# Shaping a nanobody against an Actinophytocola polyketide cyclase family protein

The surface this nanobody covers combines a leucine-rich helix, neighbouring strands and proline-bearing loops. It belongs to a polyketide cyclase/dehydrase/lipid transport protein from Actinophytocola.

Target sequence: MKHEVSTTVDAQADVVWDAVRDVEKWSEWTPTVDEIRVHGGGPIKVGAVATVRQPKQPAREWTVTELVDGRSFTWTSKGPGLRFSANHTVTTTEGTTHVELTFSVAGPLAPLASVLAGKAIRWAVDTEAASLKKWCERTSR

Starting nanobody: QVQLVESGGGLVQAGGSLRLSCAASGFTLSSAIGAWYRQAPGKEREWVAAILSDGSITKYADSVKGRFTISRDNAKNTVYLQMNSLKPEDTAVYYCYVFQFGFYWGQGTQVTVSA

The two are predicted to dock like this:
Amino acid sequence: MKHEVSTTVDAQADVVWDAVRDVEKWSEWTPTVDEIRVHGGGPIKVGAVATVRQPKQPAREWTVTELVDGRSFTWTSKGPGLRFSANHTVTTTEGTTHVELTFSVAGPLAPLASVLAGKAIRWAVDTEAASLKKWCERTSR
Amino acid sequence: QVQLVESGGGLVQAGGSLRLSCAASGFTLSSAIGAWYRQAPGKEREWVAAILSDGSITKYADSVKGRFTISRDNAKNTVYLQMNSLKPEDTAVYYCYVFQFGFYWGQGTQVTVSA
């Protein structure tokens, strides 16, 4: 399963990127997150592990696997037979800021997980994108 | 407190059958994926079979297709693995695994298949 959402954000790319990379503050702008705690504190970097708590779910550990400062990061969460991957990308095209969120589920159990949780996953990704847009546009006024 | 307890392992001759059970407590299986994994001595833990929360979809590793059947009884909060036509290569510790946003393992049950 793979779900992608793209949206435009009427804010400077660096404002949007600061909101994306500051993962411990996501609970301030998206209802999809109750709390994120980066182990050891500080800014995310490749290899950083964060505990993410989402509404009505057990906490889950995510590991940052790719980070291009100002542009994108990817983190993954692994379990037996399942690998979750999320990418956040911020770009500028012709003066317009674009955000793309990608969420994927891989592994031998992925077809079953997609049936079980696919609707909830799509809702969460869509809601995060919309919430990021609203937050950044309000903050830039 | 999620607990998964496997049972039904043991010693069996090649060609024989065993039925493994995984009983869940502190957790309702009717909203979870159930699965079985196994680990033979000196090998990595490998996936064997999986079943969707309502039983509508089952999947099997190629090595067990046609011989093993995964099932569930949600009223008993239990997942089963029927193992037929057992081979010595099926000798392993068998682990129950469930997924419902979190990942949960049982303690394992030994299955030994003698030639």

All structures and binding effects here are computed and would need experiments to confirm them. Numbering runs sequentially along each chain, without an antibody scheme. Mutations are always in the binder, whose recognition loops are CDR1, CDR2 and CDR3. Each variant is made from the reference, the best design so far, and its mutations are carried forward only where stated.

## 1. p.Ile33Asn

The starting binder cannot be placed reliably on the target, so Ile33 in CDR1 has no known contacts. Where does p.Ile33Asn land relative to the reference?

Result: Below it, by prediction. Placement remains uncertain, so contacts offer no explanation.

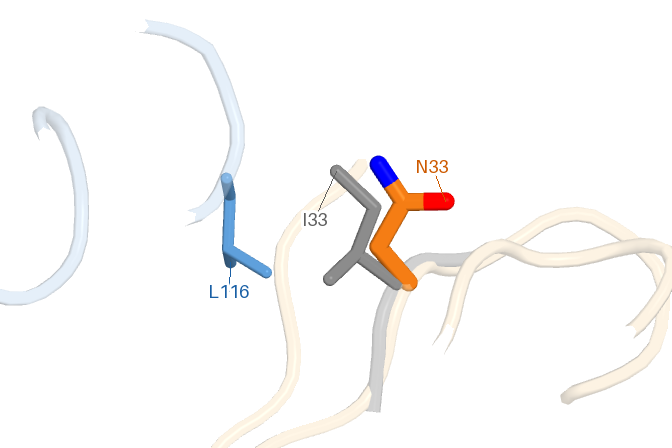
p.Ile33Asn near target Leu116, with the old binder overlaid on the new pose, the old side chain gray, the new orange and the target blue. The close-ups each come from a single predicted structure, whose polar contacts are dashed; some don't hold up in repeat predictions, and the text doesn't count them.

## 2. p.Leu52Gly

Leu52 in CDR2 likewise has no established partner. Does p.Leu52Gly help or hurt?

Result: It hurts predicted binding. No dependable arrangement emerges to show why.

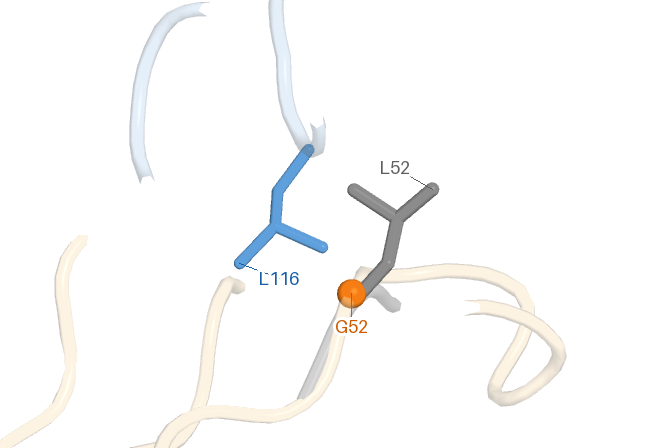
p.Leu52Gly near target Leu116, with the old binder overlaid on the new pose.

## 3. p.Ile33Gly and p.Phe103Gly

These mutations remove CDR1 and CDR3 side chains whose contacts are unknown. In what direction, if any, would binding move?

Result: Downward, as computed. The complex stays unresolved, and the two effects cannot be separated.

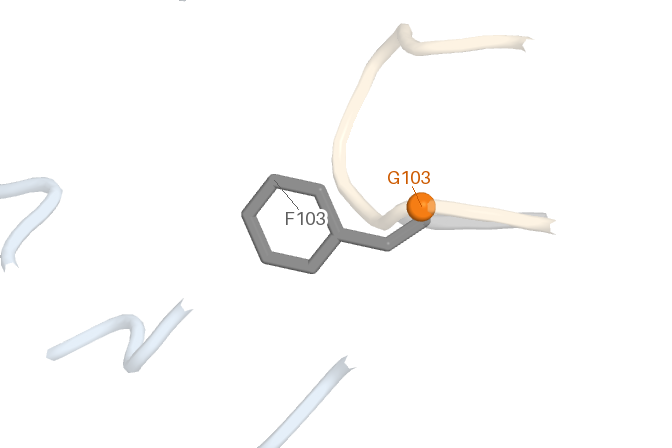
p.Phe103Gly, with the old binder overlaid on the new pose and no target residue close enough to draw.

## 4. p.Phe99Leu

Leucine replaces a CDR3 ring with no assigned contacts. Is it correct to say that this variant outperforms the reference?

Result: No; it is predicted to underperform. Its position is too uncertain to suggest a cause.

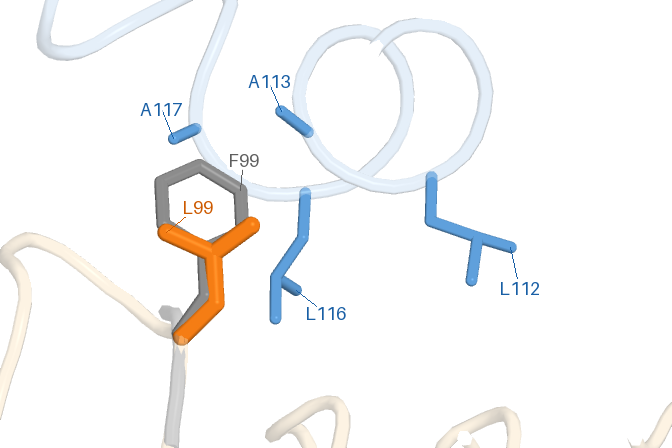
p.Phe99Leu near target Leu112, Ala113, Leu116 and Ala117, with the old binder overlaid on the new pose.

## 5. p.Gly102Asn and p.Phe103Tyr

Neither of these CDR3 neighbours has known contacts. How does mutating both affect recognition of the target?

Result: Predicted recognition improves, and both mutations enter the reference. The binder now adopts a credible pose, with Asn102 against target Pro58 and Tyr103 against target Gly79 and Pro80. Replacing glycine may restrain the loop, and tyrosine's hydroxyl may suit a partly exposed site, but neither mutation is tested alone.

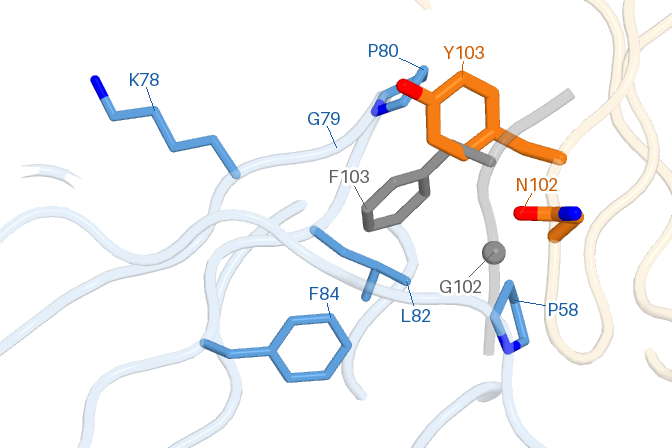
p.Gly102Asn and p.Phe103Tyr with target Pro58, Lys78, Gly79, Pro80, Leu82 and Phe84.

## 6. p.Ile51Val and p.Lys59Tyr

In CDR2, Ile51 grazes target Leu112, while Lys59 brushes target Pro108, Pro111 and Leu112. Where does this double variant land?

Result: Far below the reference in the prediction, with no reliable pose. A rigid ring at 59 may fit poorly beside the helix, though the shorter valine could contribute.

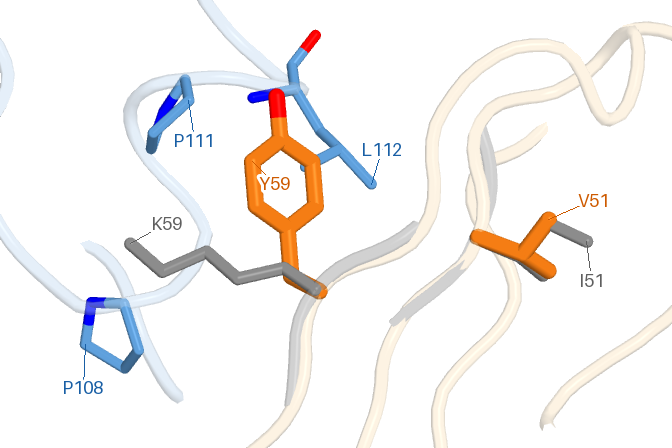
p.Ile51Val and p.Lys59Tyr overlaid on the earlier pose, with target Pro108, Pro111 and Leu112.

## 7. p.Leu52Pro and p.Tyr103Phe

Binder Leu52 rests on target Leu112 and Val115, and binder Tyr103 on target Gly79 and Pro80. Do these mutations help or hurt?

Result: They hurt predicted binding greatly, and placement becomes uncertain. Proline may distort CDR2, and the lost hydroxyl may also matter.

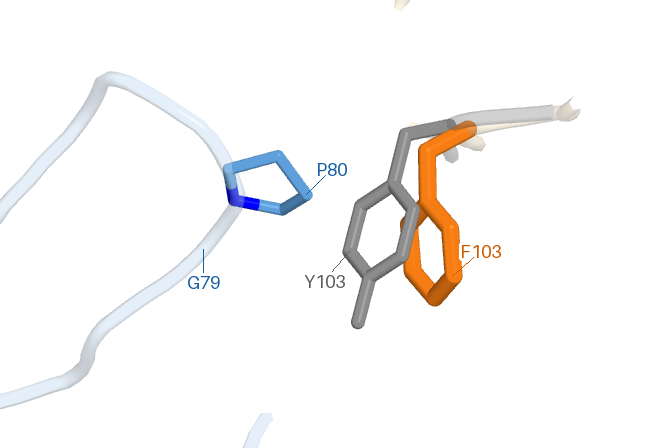
p.Tyr103Phe overlaid on the earlier pose, with target Gly79 and Pro80.

## 8. p.Ser31Asn

Ser31 in CDR1 only just reaches target Leu116. Which way, if any, would p.Ser31Asn move binding?

Result: Predicted binding stays about level, and the reference keeps serine. Asparagine makes the same glancing contact, suggesting room for either small, neutral side chain.

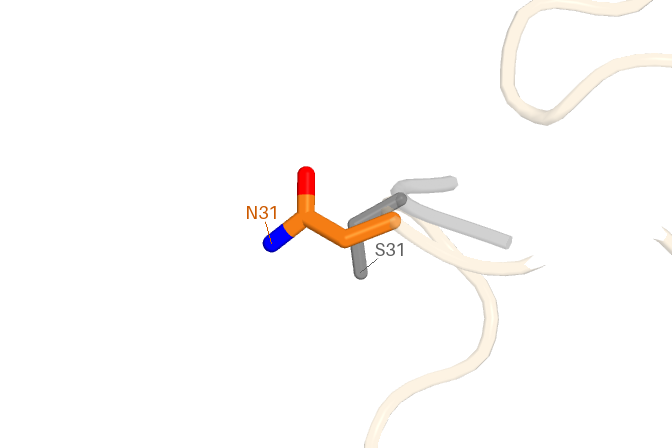
p.Ser31Asn, with no target residue close enough to draw.

## 9. p.Phe101Gly

Phe101 in CDR3 lies against target Gln57 and Pro58, and its backbone hydrogen-bonds to target Arg60. Is it correct that p.Phe101Gly outperforms the reference?

Result: Yes, as modelled, and it becomes the reference. Gly101 gives up the packing but keeps the hydrogen bond. The ring appears dispensable, and glycine may let the loop settle with less strain.

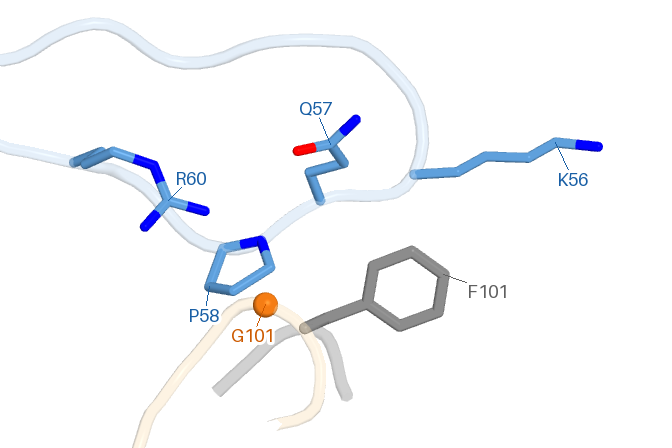
p.Phe101Gly with target Lys56, Gln57, Pro58 and Arg60.

## 10. p.Ser31Asp and p.Asn102Leu

Binder Ser31 skims target Leu116, and binder Asn102 leans on target Pro58. What do these mutations do to recognition?

Result: Predicted recognition suffers badly. Both new residues keep the same partners, so contacts do not explain the drop. A charge near leucine or the loss of a loop-shaping asparagine might be responsible.

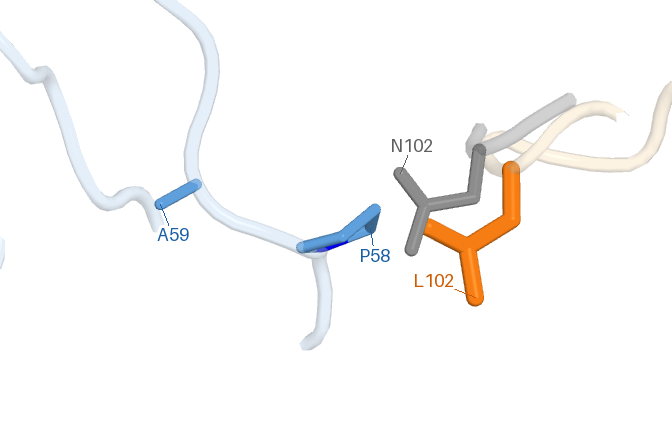
p.Asn102Leu with target Pro58 and Ala59.

## 11. p.Tyr97Ser and p.Phe99Leu

In CDR3, Tyr97 hydrogen-bonds to the backbone of target Pro80 and presses against that proline and target Leu109. Binder Phe99 meets target Leu82. Where does this variant land?

Result: Far below the reference, as computed, without a trustworthy pose. Serine probably cannot reach tyrosine's partners, and leucine at 99 is also unfavorable alone in variant 4.

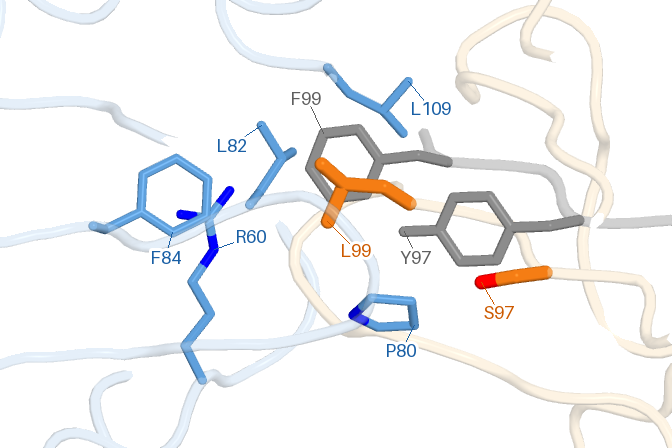
p.Tyr97Ser and p.Phe99Leu with target Arg60, Pro80, Leu82, Phe84 and Leu109.

## 12. p.Ile33Phe and p.Leu52Tyr

Binder Ile33 nestles against target Leu112, Ala113 and Leu116, while binder Leu52 covers target Leu112 and Val115. Do aromatic replacements help or hurt?

Result: They hurt severely in the prediction, leaving no clear binding arrangement. The rings may be too bulky to fit against the helix, though either could account for the loss.

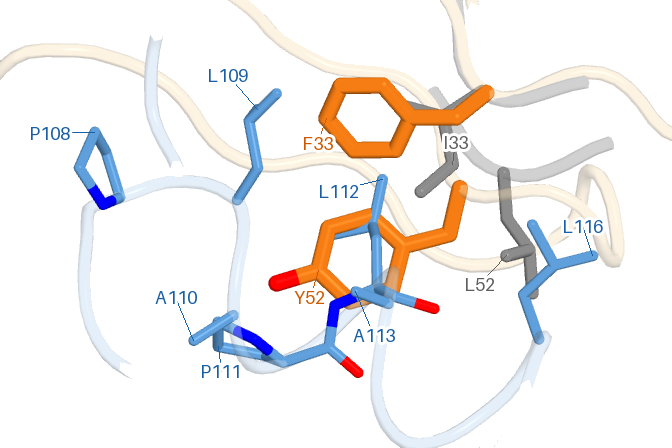
p.Ile33Phe and p.Leu52Tyr overlaid on the earlier pose, with target residues including Leu109, Leu112, Ala113 and Leu116.

## 13. p.Ala50Leu and p.Phe99Tyr

Ala50 in CDR2 lightly contacts target Leu109 and Leu112, and binder Phe99 sits on target Leu82. In what direction would enlarging both move binding?

Result: Sharply downward, by prediction, and the pose becomes doubtful. Leucine may crowd the helix, or the added hydroxyl may be buried without a partner.

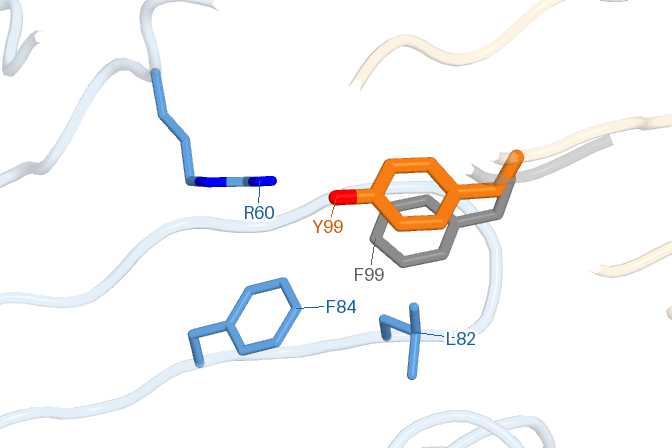
p.Phe99Tyr overlaid on the earlier pose, with target Arg60, Leu82 and Phe84.

## 14. p.Ala50Ile and p.Tyr103Met

Binder Ala50 grazes target Leu109 and Leu112, while binder Tyr103 covers target Gly79 and Pro80. Is it correct that this variant outperforms the reference?

Result: No; it is predicted to underperform by a wide margin and cannot be placed reliably. Bulk at 50 is again a possible cause, as is losing a flat ring against proline.

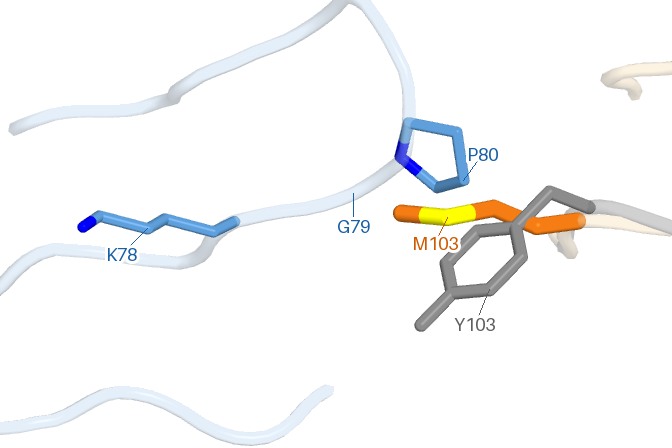
p.Tyr103Met overlaid on the earlier pose, with target Lys78, Gly79 and Pro80.

## 15. p.Ile57Val and p.Tyr97Met

Ile57 in CDR2 contacts target Leu112 and Val115, and binder Tyr97 bridges target Pro80 and Leu109. How does recognition respond to these mutations?

Result: Modelled recognition suffers heavily, and no convincing pose remains. Methionine cannot reproduce tyrosine's hydrogen bond, a plausible cause, though valine may also loosen the helix contact.

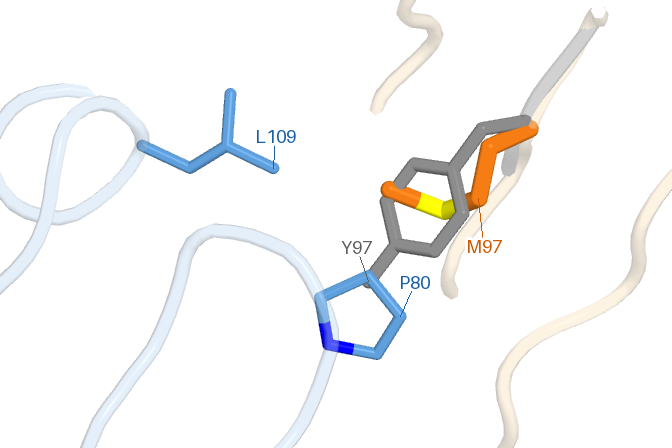
p.Tyr97Met overlaid on the earlier pose, with target Pro80 and Leu109.

## 16. p.Lys59Trp

Binder Lys59 now lies along target Leu112. Where does p.Lys59Trp land relative to the reference?

Result: Far below it in predicted binding, with placement unresolved. Together with variant 6, this suggests that a slender, flexible chain fits here better than a broad ring.

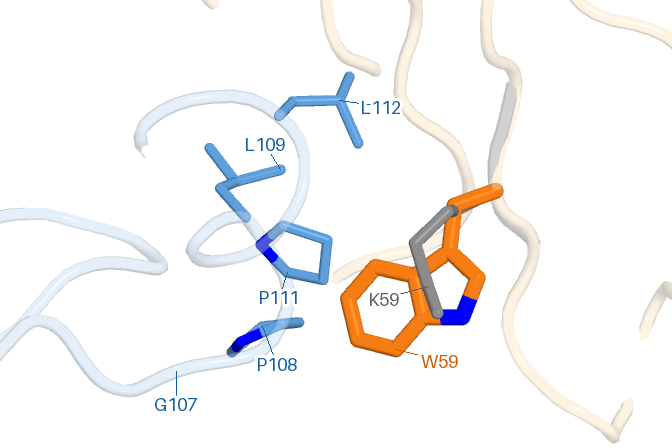
p.Lys59Trp overlaid on the earlier pose, with target Gly107, Pro108, Leu109, Pro111 and Leu112.

## 17. p.Gly34Leu

Gly34 in CDR1 makes no consistent contact with the target. Does p.Gly34Leu help or hurt?

Result: It helps predicted binding and joins the reference. Leu34 has no regular target partner either, but its neighbour Ile33 gains contact with target Leu109. Leucine may support the loop from within the nanobody.

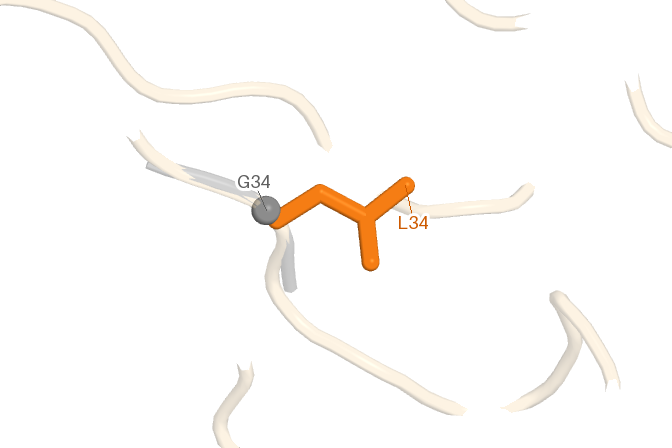
p.Gly34Leu, with no target residue close enough to draw.

## 18. p.Ile51Tyr and p.Tyr103Met

Binder Ile51 brushes target Leu112, and binder Tyr103 rests on target Gly79 and Pro80. Which way, if any, would these mutations move binding?

Result: Steeply downward, as computed, with no dependable pose. Methionine at 103 again accompanies a large loss, although tyrosine at 51 could itself disturb CDR2.

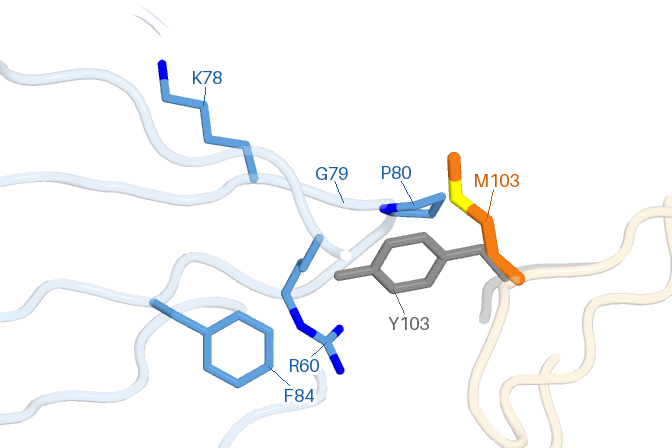
p.Tyr103Met overlaid on the earlier pose, with target Arg60, Lys78, Gly79, Pro80 and Phe84.

## What does this target want from a binder?

The best design is variant 17, carrying p.Gly34Leu, p.Phe101Gly, p.Gly102Asn and p.Phe103Tyr. It is predicted to bind far better than the start, with moderate confidence in its interface.

Final sequence: QVQLVESGGGLVQAGGSLRLSCAASGFTLSSAILAWYRQAPGKEREWVAAILSDGSITKYADSVKGRFTISRDNAKNTVYLQMNSLKPEDTAVYYCYVFQGNYYWGQGTQVTVSA

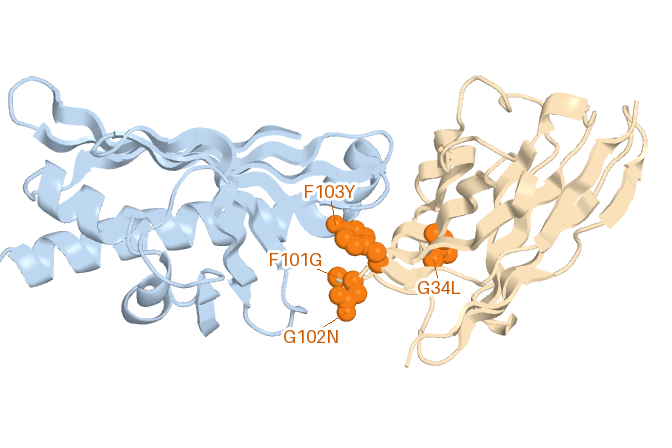
The final complex, with the target pale blue, the binder pale orange and side chains that differ from the start as orange spheres.

Against the target helix, the predictions favor branched hydrophobic side chains. Binder Ile33, Leu52 and Ile57 share target Leu112 and cover its neighbours. Binder Lys59 also meets that leucine and, in the final model, hydrogen-bonds to the backbone of target Pro108.

Around target Pro80, they favor aromatic rings. Binder Tyr97 supplies packing and a hydrogen bond to the target backbone, Tyr103 adds packing, and Phe99 covers nearby target Leu82. The binder's framework, never mutated here, also takes part: Tyr37 hydrogen-bonds to the backbone of target Pro80 and Gly81, Trp105 rests on target Pro80, and Trp47 on target Pro108 and Leu109.

Loop shape appears to matter too. The models prefer binder Leu34 behind the interface and Gly101, whose backbone bonds to target Arg60, and they retain Asn102 beside target Pro58.

The predictions argue against tryptophan at binder position 59 and, in the less certain starting design, against Asn33, Gly52 and Leu99. They also caution against extra bulk at 33, 50, 51 or 52, proline at 52, and replacing Tyr97, Asn102 or Tyr103, although that evidence comes only from paired mutations.